# Designing a minibinder against VapC

The target is VapC, a bacterial ribonuclease of the kind found in toxin-antitoxin systems. The site spans several of its helices and neighboring loops, mixing hydrophobic and charged side chains.

Target sequence: MTPDVNVLVAAFRSDHPHHIVARPWLEQAVAAVSSGTTLTVMPMVVASFLRLVTSPRIFRSPTPIEQAVDFVDALLAVPGVQLMELGSEWPRLRRLCLDKQFAGNLLPDAWLAAAVVHSGEHLVSFDRDFRKSINRAHFTLLEASA

Starting binder, 65 residues: MMSPSEREQIKSSLSKLREFMASEPTGDYEYAKERFKAILAKPEDERSEDEADLLDLLRLAFNWP

Folding the sequences together gives this model.
Amino acid sequence: MTPDVNVLVAAFRSDHPHHIVARPWLEQAVAAVSSGTTLTVMPMVVASFLRLVTSPRIFRSPTPIEQAVDFVDALLAVPGVQLMELGSEWPRLRRLCLDKQFAGNLLPDAWLAAAVVHSGEHLVSFDRDFRKSINRAHFTLLEASA
Amino acid sequence: MMSPSEREQIKSSLSKLREFMASEPTGDYEYAKERFKAILAKPEDERSEDEADLLDLLRLAFNWP
Repeated sequence: MTPDVNVLVAAFRSDHPHHIVARPWLEQAVAAVSSGTTLTVMPMVVASFLRLVTSPRIFRSPTPIEQAVDFVDALLAVPGVQLMELGSEWPRLRRLCLDKQFAGNLLPDAWLAAAVVHSGEHLVSFDRDFRKSINRAHFTLLEASA
Repeated sequence: MMSPSEREQIKSSLSKLREFMASEPTGDYEYAKERFKAILAKPEDERSEDEADLLDLLRLAFNWP
């Protein structure tokens, strides 16, 4: 399984409205590695996470970069958690751009979708719009509270 | 099957992650939401480049429509 940036931000920041859902999800995902489940972290998700939680434009009390990096390091240090190597997904992203006319601000999500599908991963996100680019066999929508 | 040492490492890592995730509420969500609403109230062609960028950041951070 691999979390989208909105899941990591929500799990990490207790002042996030989806924290109550995202934190248990991440804790269970890490714990499940002991039983043979994998947790994969996408490089673009790490980059976006670090950018968002450290932003004084978003948070009056942004996370210091040292603390944000330490959180990512703690996650990647878990046995069976891996940072995915990317690049081989380009033919799929190229096809999405040409067939679905993804452009501009849609492209970061299109790349994540291409990486997920190409690698056979399973994306977990709060963003229902991924249903437009990722088959439900490779996508789980987290609901913000019942 | 994981070794006992690997299972212990997972427990230690989970404890560390929980410490990071125990930050205190700051009211930052409500402030960010009011800024989001204020920008959205403007027609798209009247938003500054900085306002458009902030809107994108807030949508990404909070999964807002």

All structures and outcomes here are computed, and no experiment backs them. Each trial edits the working design, the best binder so far. Edits always refer to the binder, and target residues are marked as such.

## The connecting loop and the flanking helices

Trial 1 is S23I+E24Q. Binder S23 hydrogen-bonds to target S14, which binder E24 only grazes. The variant is predicted to bind about as well and is not kept. I23 loses the hydrogen bonds while the backbone of Q24 gains one to target S14, so the changes may offset each other.

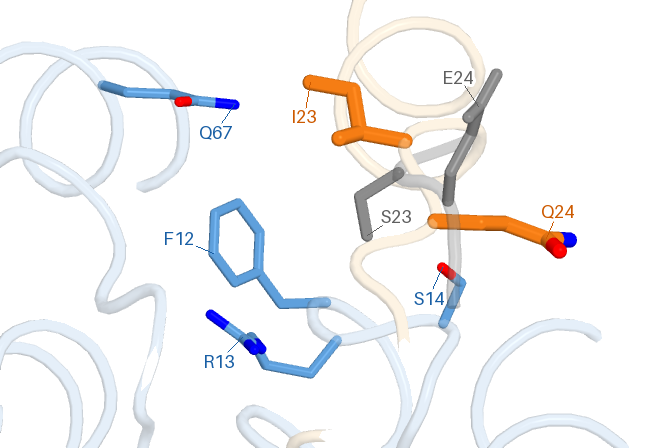
S23I+E24Q near target F12, R13, S14 and Q67, with old side chains in gray, new ones in orange and target residues in blue. Here and below, any dashes link polar atoms that lie close in one sampled model; the text follows the consensus of the predictions, so the two can differ.

Trial 2 is L60I+A61K, in helix 3. Binder L60 rests on target V5 and L52, while binder A61 touches target L52 and I58 and makes a backbone hydrogen bond to target H16. With these edits, engagement will likely be severely impaired. The variant has no reliable modelled placement, so its contacts are unknown. A long, charged lysine may fit this hydrophobic patch badly, though the isoleucine could also contribute.

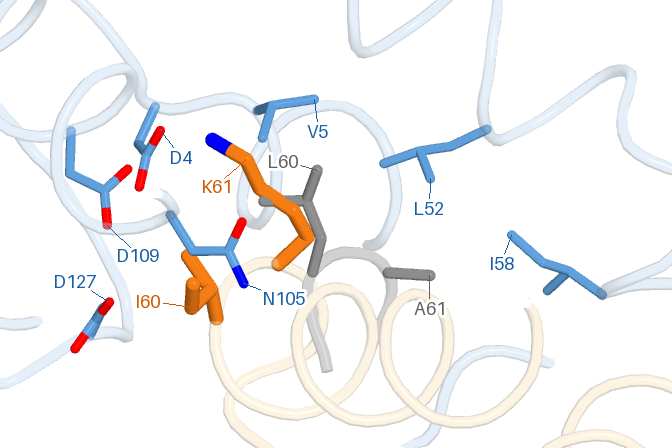
L60I+A61K laid onto the earlier design's pose, near target V5, L52, I58 and D109.

Trial 3 is I10G+N63Q. Binder I10, in helix 1, lies against target V33, S34 and P79. Binder N63 touches target F126 and D127 and hydrogen-bonds to the former's backbone. The pair is predicted to leave a poorer binder. G10 scarcely reaches target P79, and Q63 moves its hydrogen bond to target N6. Glycine removes packing and tends to destabilize helices, but either edit could be responsible.

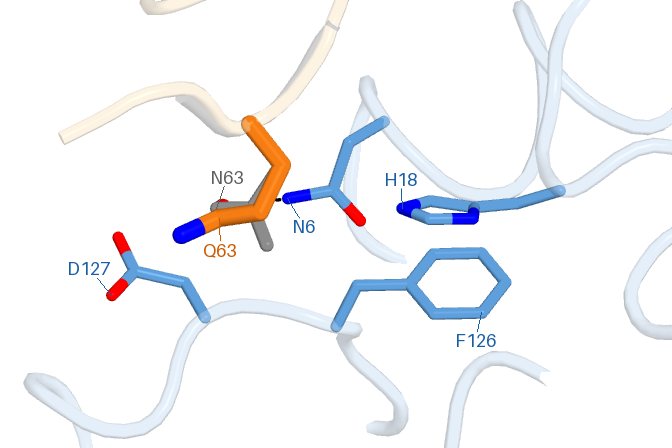
N63Q beside target N6, H18, F126 and D127.

## Helices 2 and 3 along the target's loops

Trial 4 is L57D+F62Y. Binder L57 contacts target L52 and I58, and binder F62 contacts target H16, P17, I58 and F59. In the model, the pair helps binding, and it enters the working design. D57 keeps both neighbors and adds a salt bridge to target R51, while Y62 retains only target H16 and P17. The new charge pairing is a plausible cause, although neither edit is tested alone.

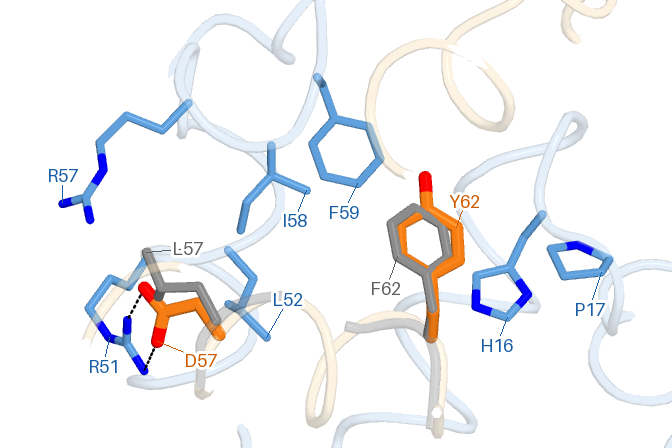
L57D+F62Y among target H16, P17, R51, L52, R57 and I58.

Trial 5 is D28E+L58A. Binder D28 forms a salt bridge with target R13 and hydrogen bonds involving target D15, R60 and S61. Binder L58 leans on target I58. The variant is predicted to perform worse than the working design. The longer E28 pairs with target R60 instead of R13 and sits near the like-charged target D15. A58 hardly reaches target I58, and binder Y31 loses its contacts with target P56, I58 and F59. Either edit may unsettle the fit along this loop.

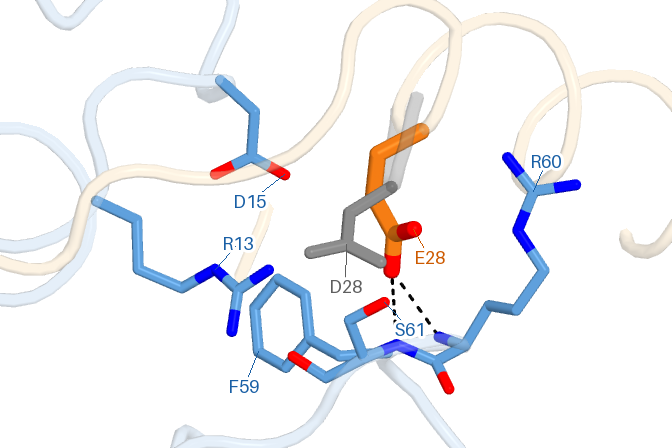
D28E with target R13, D15, F59, R60 and S61.

Trial 6 is E24Q+A61V. Binder E24 grazes target S14, and the backbone of binder A61 hydrogen-bonds to target H16. The variant is predicted to bind better and becomes the working design. Q24 now lies on target F12 and hydrogen-bonds to target T63. V61 keeps the backbone bond and adds packing against target L52. A neutral amide and a slightly larger hydrophobic group both seem suited to their surroundings, and the credit cannot be divided.

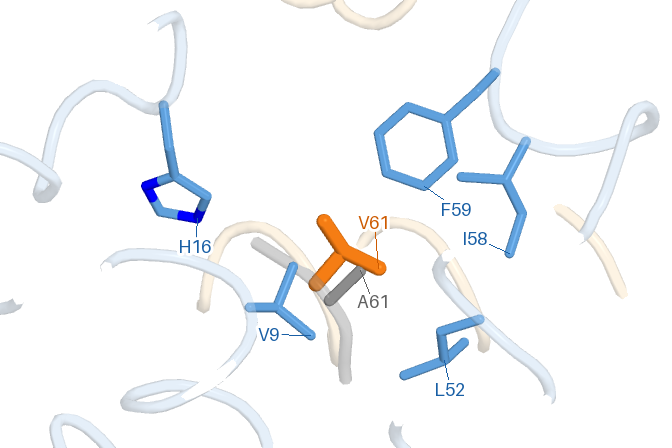
A61V near target V9, H16, L52, I58 and F59.

## Helix 1 and the contacts around it

Trial 7 is M21Y+Y31D. Binder M21 touches target A11 and R23, and binder Y31 rests on target R60. Engagement will likely be impaired by this pair. Y21 spreads onto target F12, H19 and E27, and D31 forms a salt bridge with target R60. However, binder L17 loses target A74 and L75, so the bulky ring may gain its contacts by displacing helix 1.

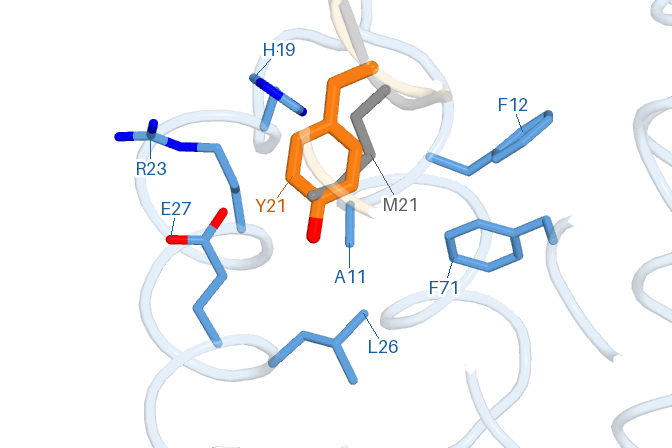
M21Y among target A11, F12, H19, R23 and E27.

Trial 8 is F20L. Binder F20 sits against target Q67, D70 and F71. This edit is predicted to give a better binder and joins the working design. L20 keeps the same neighbors, while binder M21 reaches target F71, binder Q9 touches target A77, and binder S13 hydrogen-bonds to the backbone of target A74. The smaller side chain probably lets the helix seat more snugly.

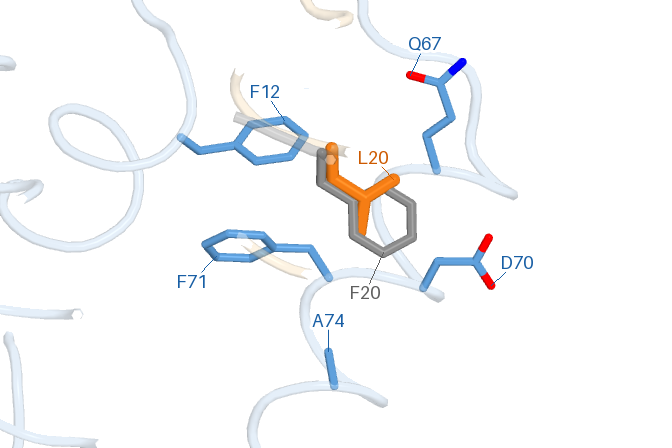
F20L beside target Q67, D70, F71 and A74.

Trial 9 is L58F, in helix 3, where binder L58 now only brushes target I58. The edit neither helps nor hurts modelled binding and is not kept. F58 does pack against target I58, but the contact appears too peripheral to matter.

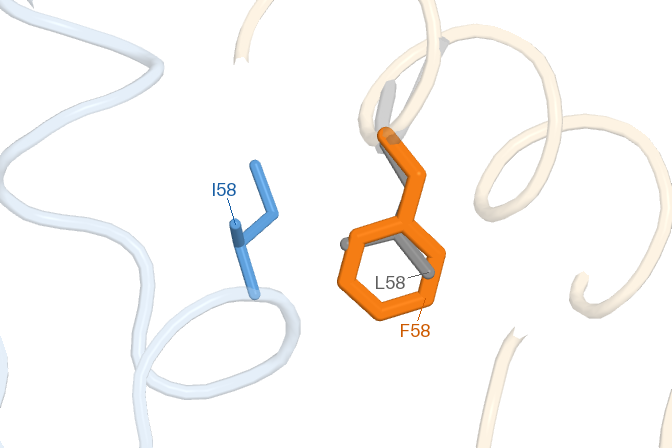
L58F next to target I58.

Trial 10 is S13V+L20W. Binder S13 hydrogen-bonds to the backbone of target A74, and binder L20 contacts target Q67, D70 and F71. The variant is predicted to perform far worse than the working design. V13 touches target A74 and V78 but has no hydroxyl for the bond. W20 trades target Q67 for A74, which binder K16 and L17 no longer touch. The large indole may push the helix out of place, compounding the lost bond.

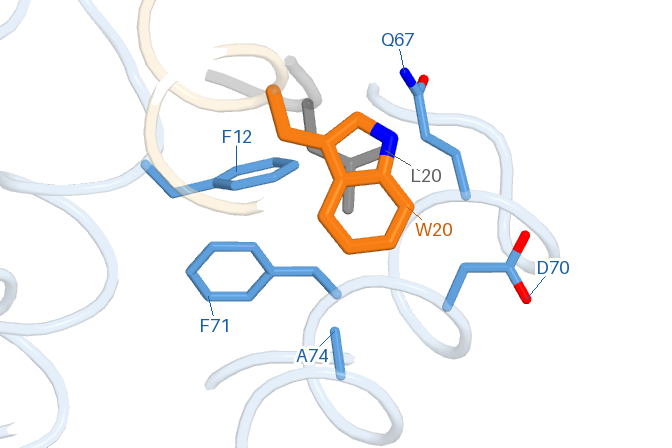
L20W near target F12, Q67, D70, F71 and A74.

Trial 11 is M21V. Binder M21 contacts target A11, R23 and F71. The variant is expected to bind about as well, and methionine stays. V21 touches target F12 instead, which suggests that methionine's particular contacts are dispensable.

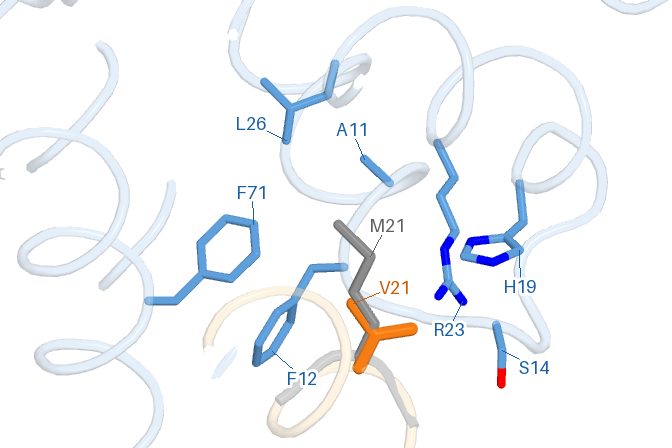
M21V near target A11, F12, R23 and F71.

## Hydrophobic patches and the polar contacts between them

Trial 12 is L54I. Binder L54 rests on target I58. Engagement will likely be preserved, and the working design is unchanged. I54 only skims target R57 and I58, but binder L58 takes up contact with the latter, and binder D50 replaces binder D57 in a salt bridge to target R57. Neighbors seem able to compensate here.

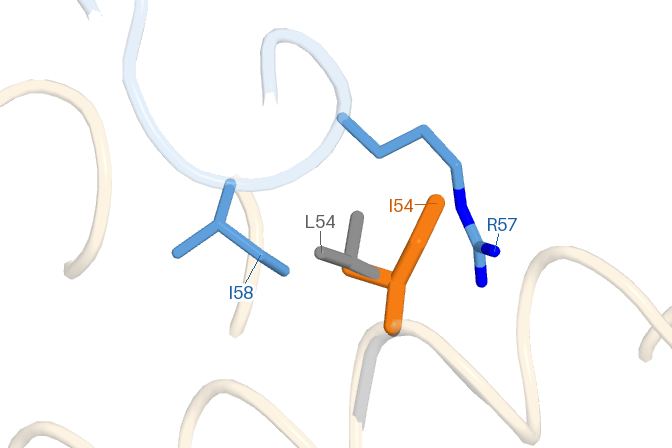
L54I beside target R57 and I58.

Trial 13 is Q24M+L60G. Binder Q24 lies on target F12 and R13 and hydrogen-bonds to target T63 and Q67. Binder L60 covers target V5 and L52. The pair is predicted to leave a much poorer binder. M24 stretches along target F12 through D15 but loses both hydrogen bonds, and G60 leaves the hydrophobic patch uncovered. Both losses probably count.

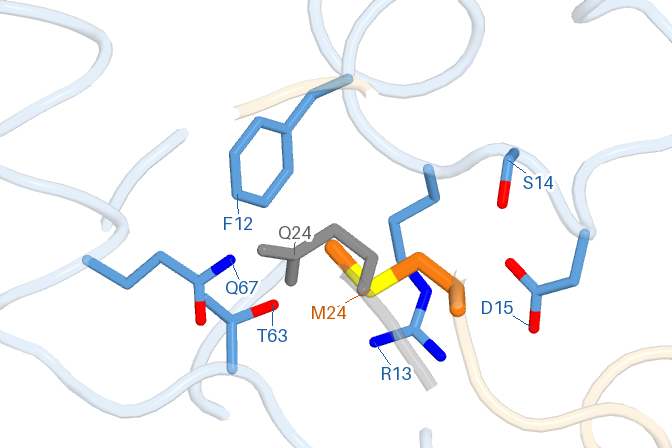
Q24M with target F12, R13, S14, D15, T63 and Q67.

Trial 14 is L60F, again replacing the leucine on target V5 and L52. The edit hurts predicted binding. F60 touches the same residues, and the distant binder P25 loses its backbone hydrogen bond to target R13. The contacts explain little, though the rigid ring may fit less well than leucine.

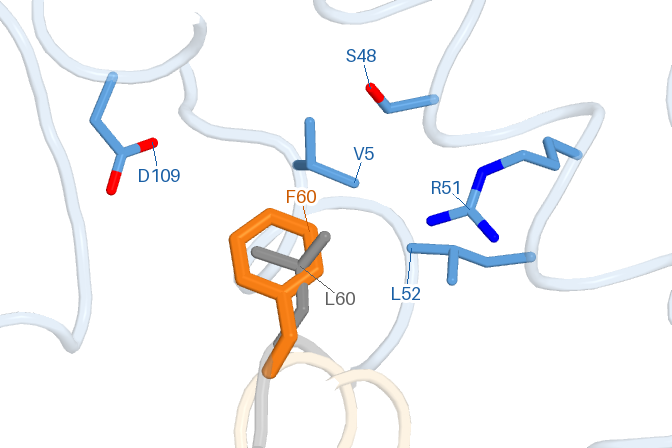
L60F near target V5, S48, R51, L52 and D109.

Trial 15 is E6F+M21K. Binder E6 touches target P79, and binder M21 contacts target A11, R23 and F71. The variant is predicted to perform far worse than the working design. F6 adds target V33, but K21 makes only glancing contact with target F12 and R23, and binder S13 loses its bond to target A74. Since valine is tolerated at 21, lysine's charge near target R23 is a likelier problem than the loss of methionine. E6F may share the blame.

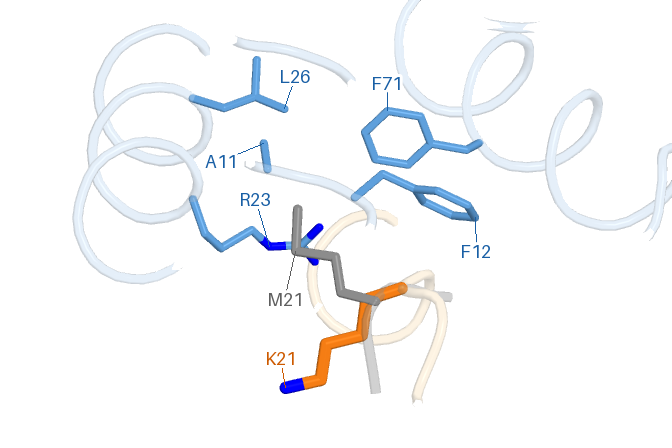
M21K near target A11, F12, R23 and F71.

Trial 16 is D28S. Binder D28 forms a salt bridge with target R13, touches target F59 and hydrogen-bonds with target D15 and R60. The variant is predicted to bind about as well and is not kept. S28 hydrogen-bonds to target R13 and retains the other contacts. Relief from repulsion by target D15 may offset the lost salt bridge.

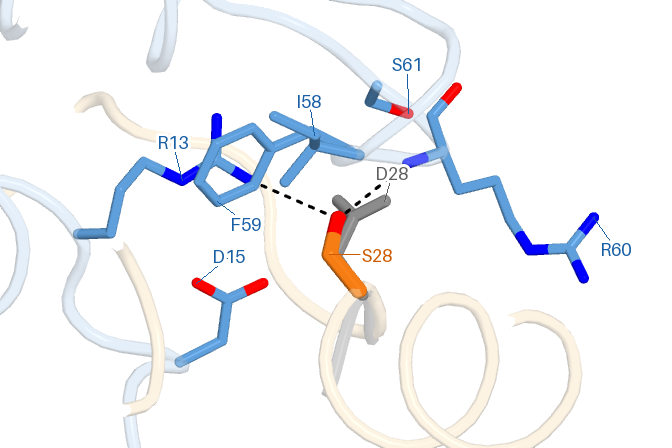
D28S with target R13, D15, F59 and R60.

Trial 17 is Q24M alone, replacing the amide that hydrogen-bonds to target T63 and Q67. Engagement will likely be impaired. M24 packs on target F12, R13 and S14, but those bonds disappear, as does the one from binder P25 to target R13. The amide appears to anchor this loop. The larger drop in trial 13 suggests that L60G carries its own cost.

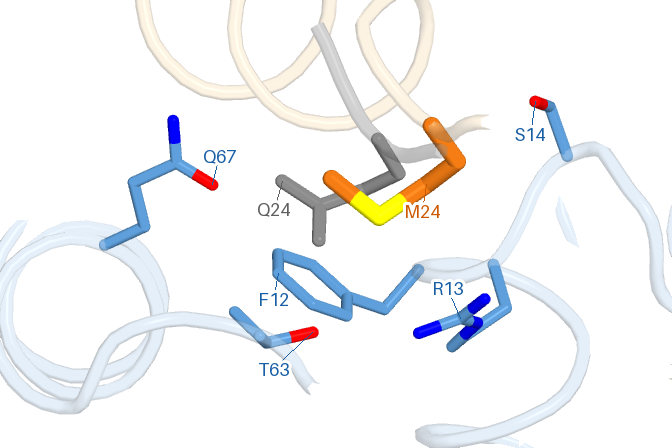
Q24M near target F12, R13, S14, T63 and Q67.

Trial 18 is L20A+N63Q. Binder L20 contacts target Q67, D70 and F71, and binder N63 hydrogen-bonds to the backbone of target F126. The pair is predicted to leave a poorer binder. A20 reaches only target F71, and Q63 shifts its hydrogen bond to target H18. Alanine may be too small, but N63Q is never tested alone, so the cause is uncertain.

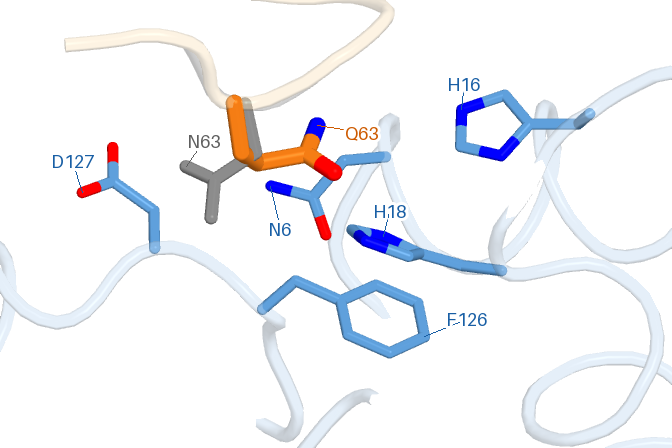
N63Q among target N6, H16, H18, F126 and D127.

## What VapC wants from a binder

The best design comes from trial 8 and carries F20L+E24Q+L57D+A61V+F62Y. It is predicted to bind far better than the start, with a confidently modelled interface.

Final binder: MMSPSEREQIKSSLSKLRELMASQPTGDYEYAKERFKAILAKPEDERSEDEADLLDDLRLVYNWP

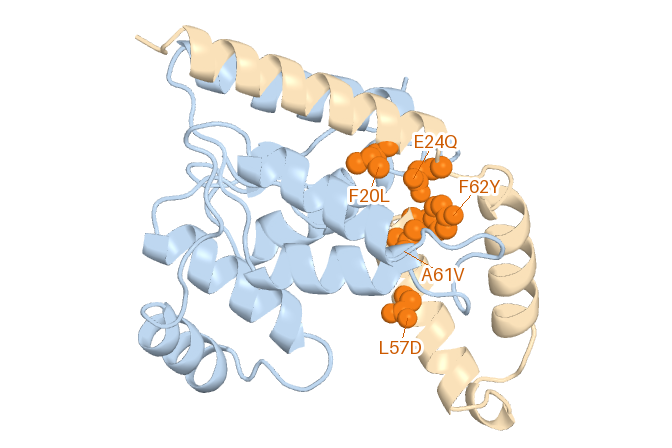
The final complex, with the target in pale blue, the binder in pale orange and side chains that differ from the start as orange spheres.

In binder helix 1, the predictions favor leucine at 20 against target F71, alongside L17 and the S13 hydrogen bond to target A74. Position 21 accepts methionine or valine. In the loop they favor glutamine at 24, bonding to target T63 and Q67, and a short polar residue at 28 facing target R13.

In binder helix 3, they favor leucine at 60 on target V5 and L52, and valine at 61 on target L52 and I58. Aspartate at 57, near target R51 and R57, is favored together with tyrosine at 62 on target H16 and P17. Positions 54 and 58 tolerate the hydrophobic swaps tried singly.

The predictions argue against phenylalanine at binder 60 and methionine at 24. On evidence from paired edits only, they also disfavor lysine at 21 or 61, glycine at 10 or 60, tryptophan or alanine at 20, and glutamine at 63. Overall, they favor moderately sized hydrophobic side chains and well-placed polar groups over added bulk.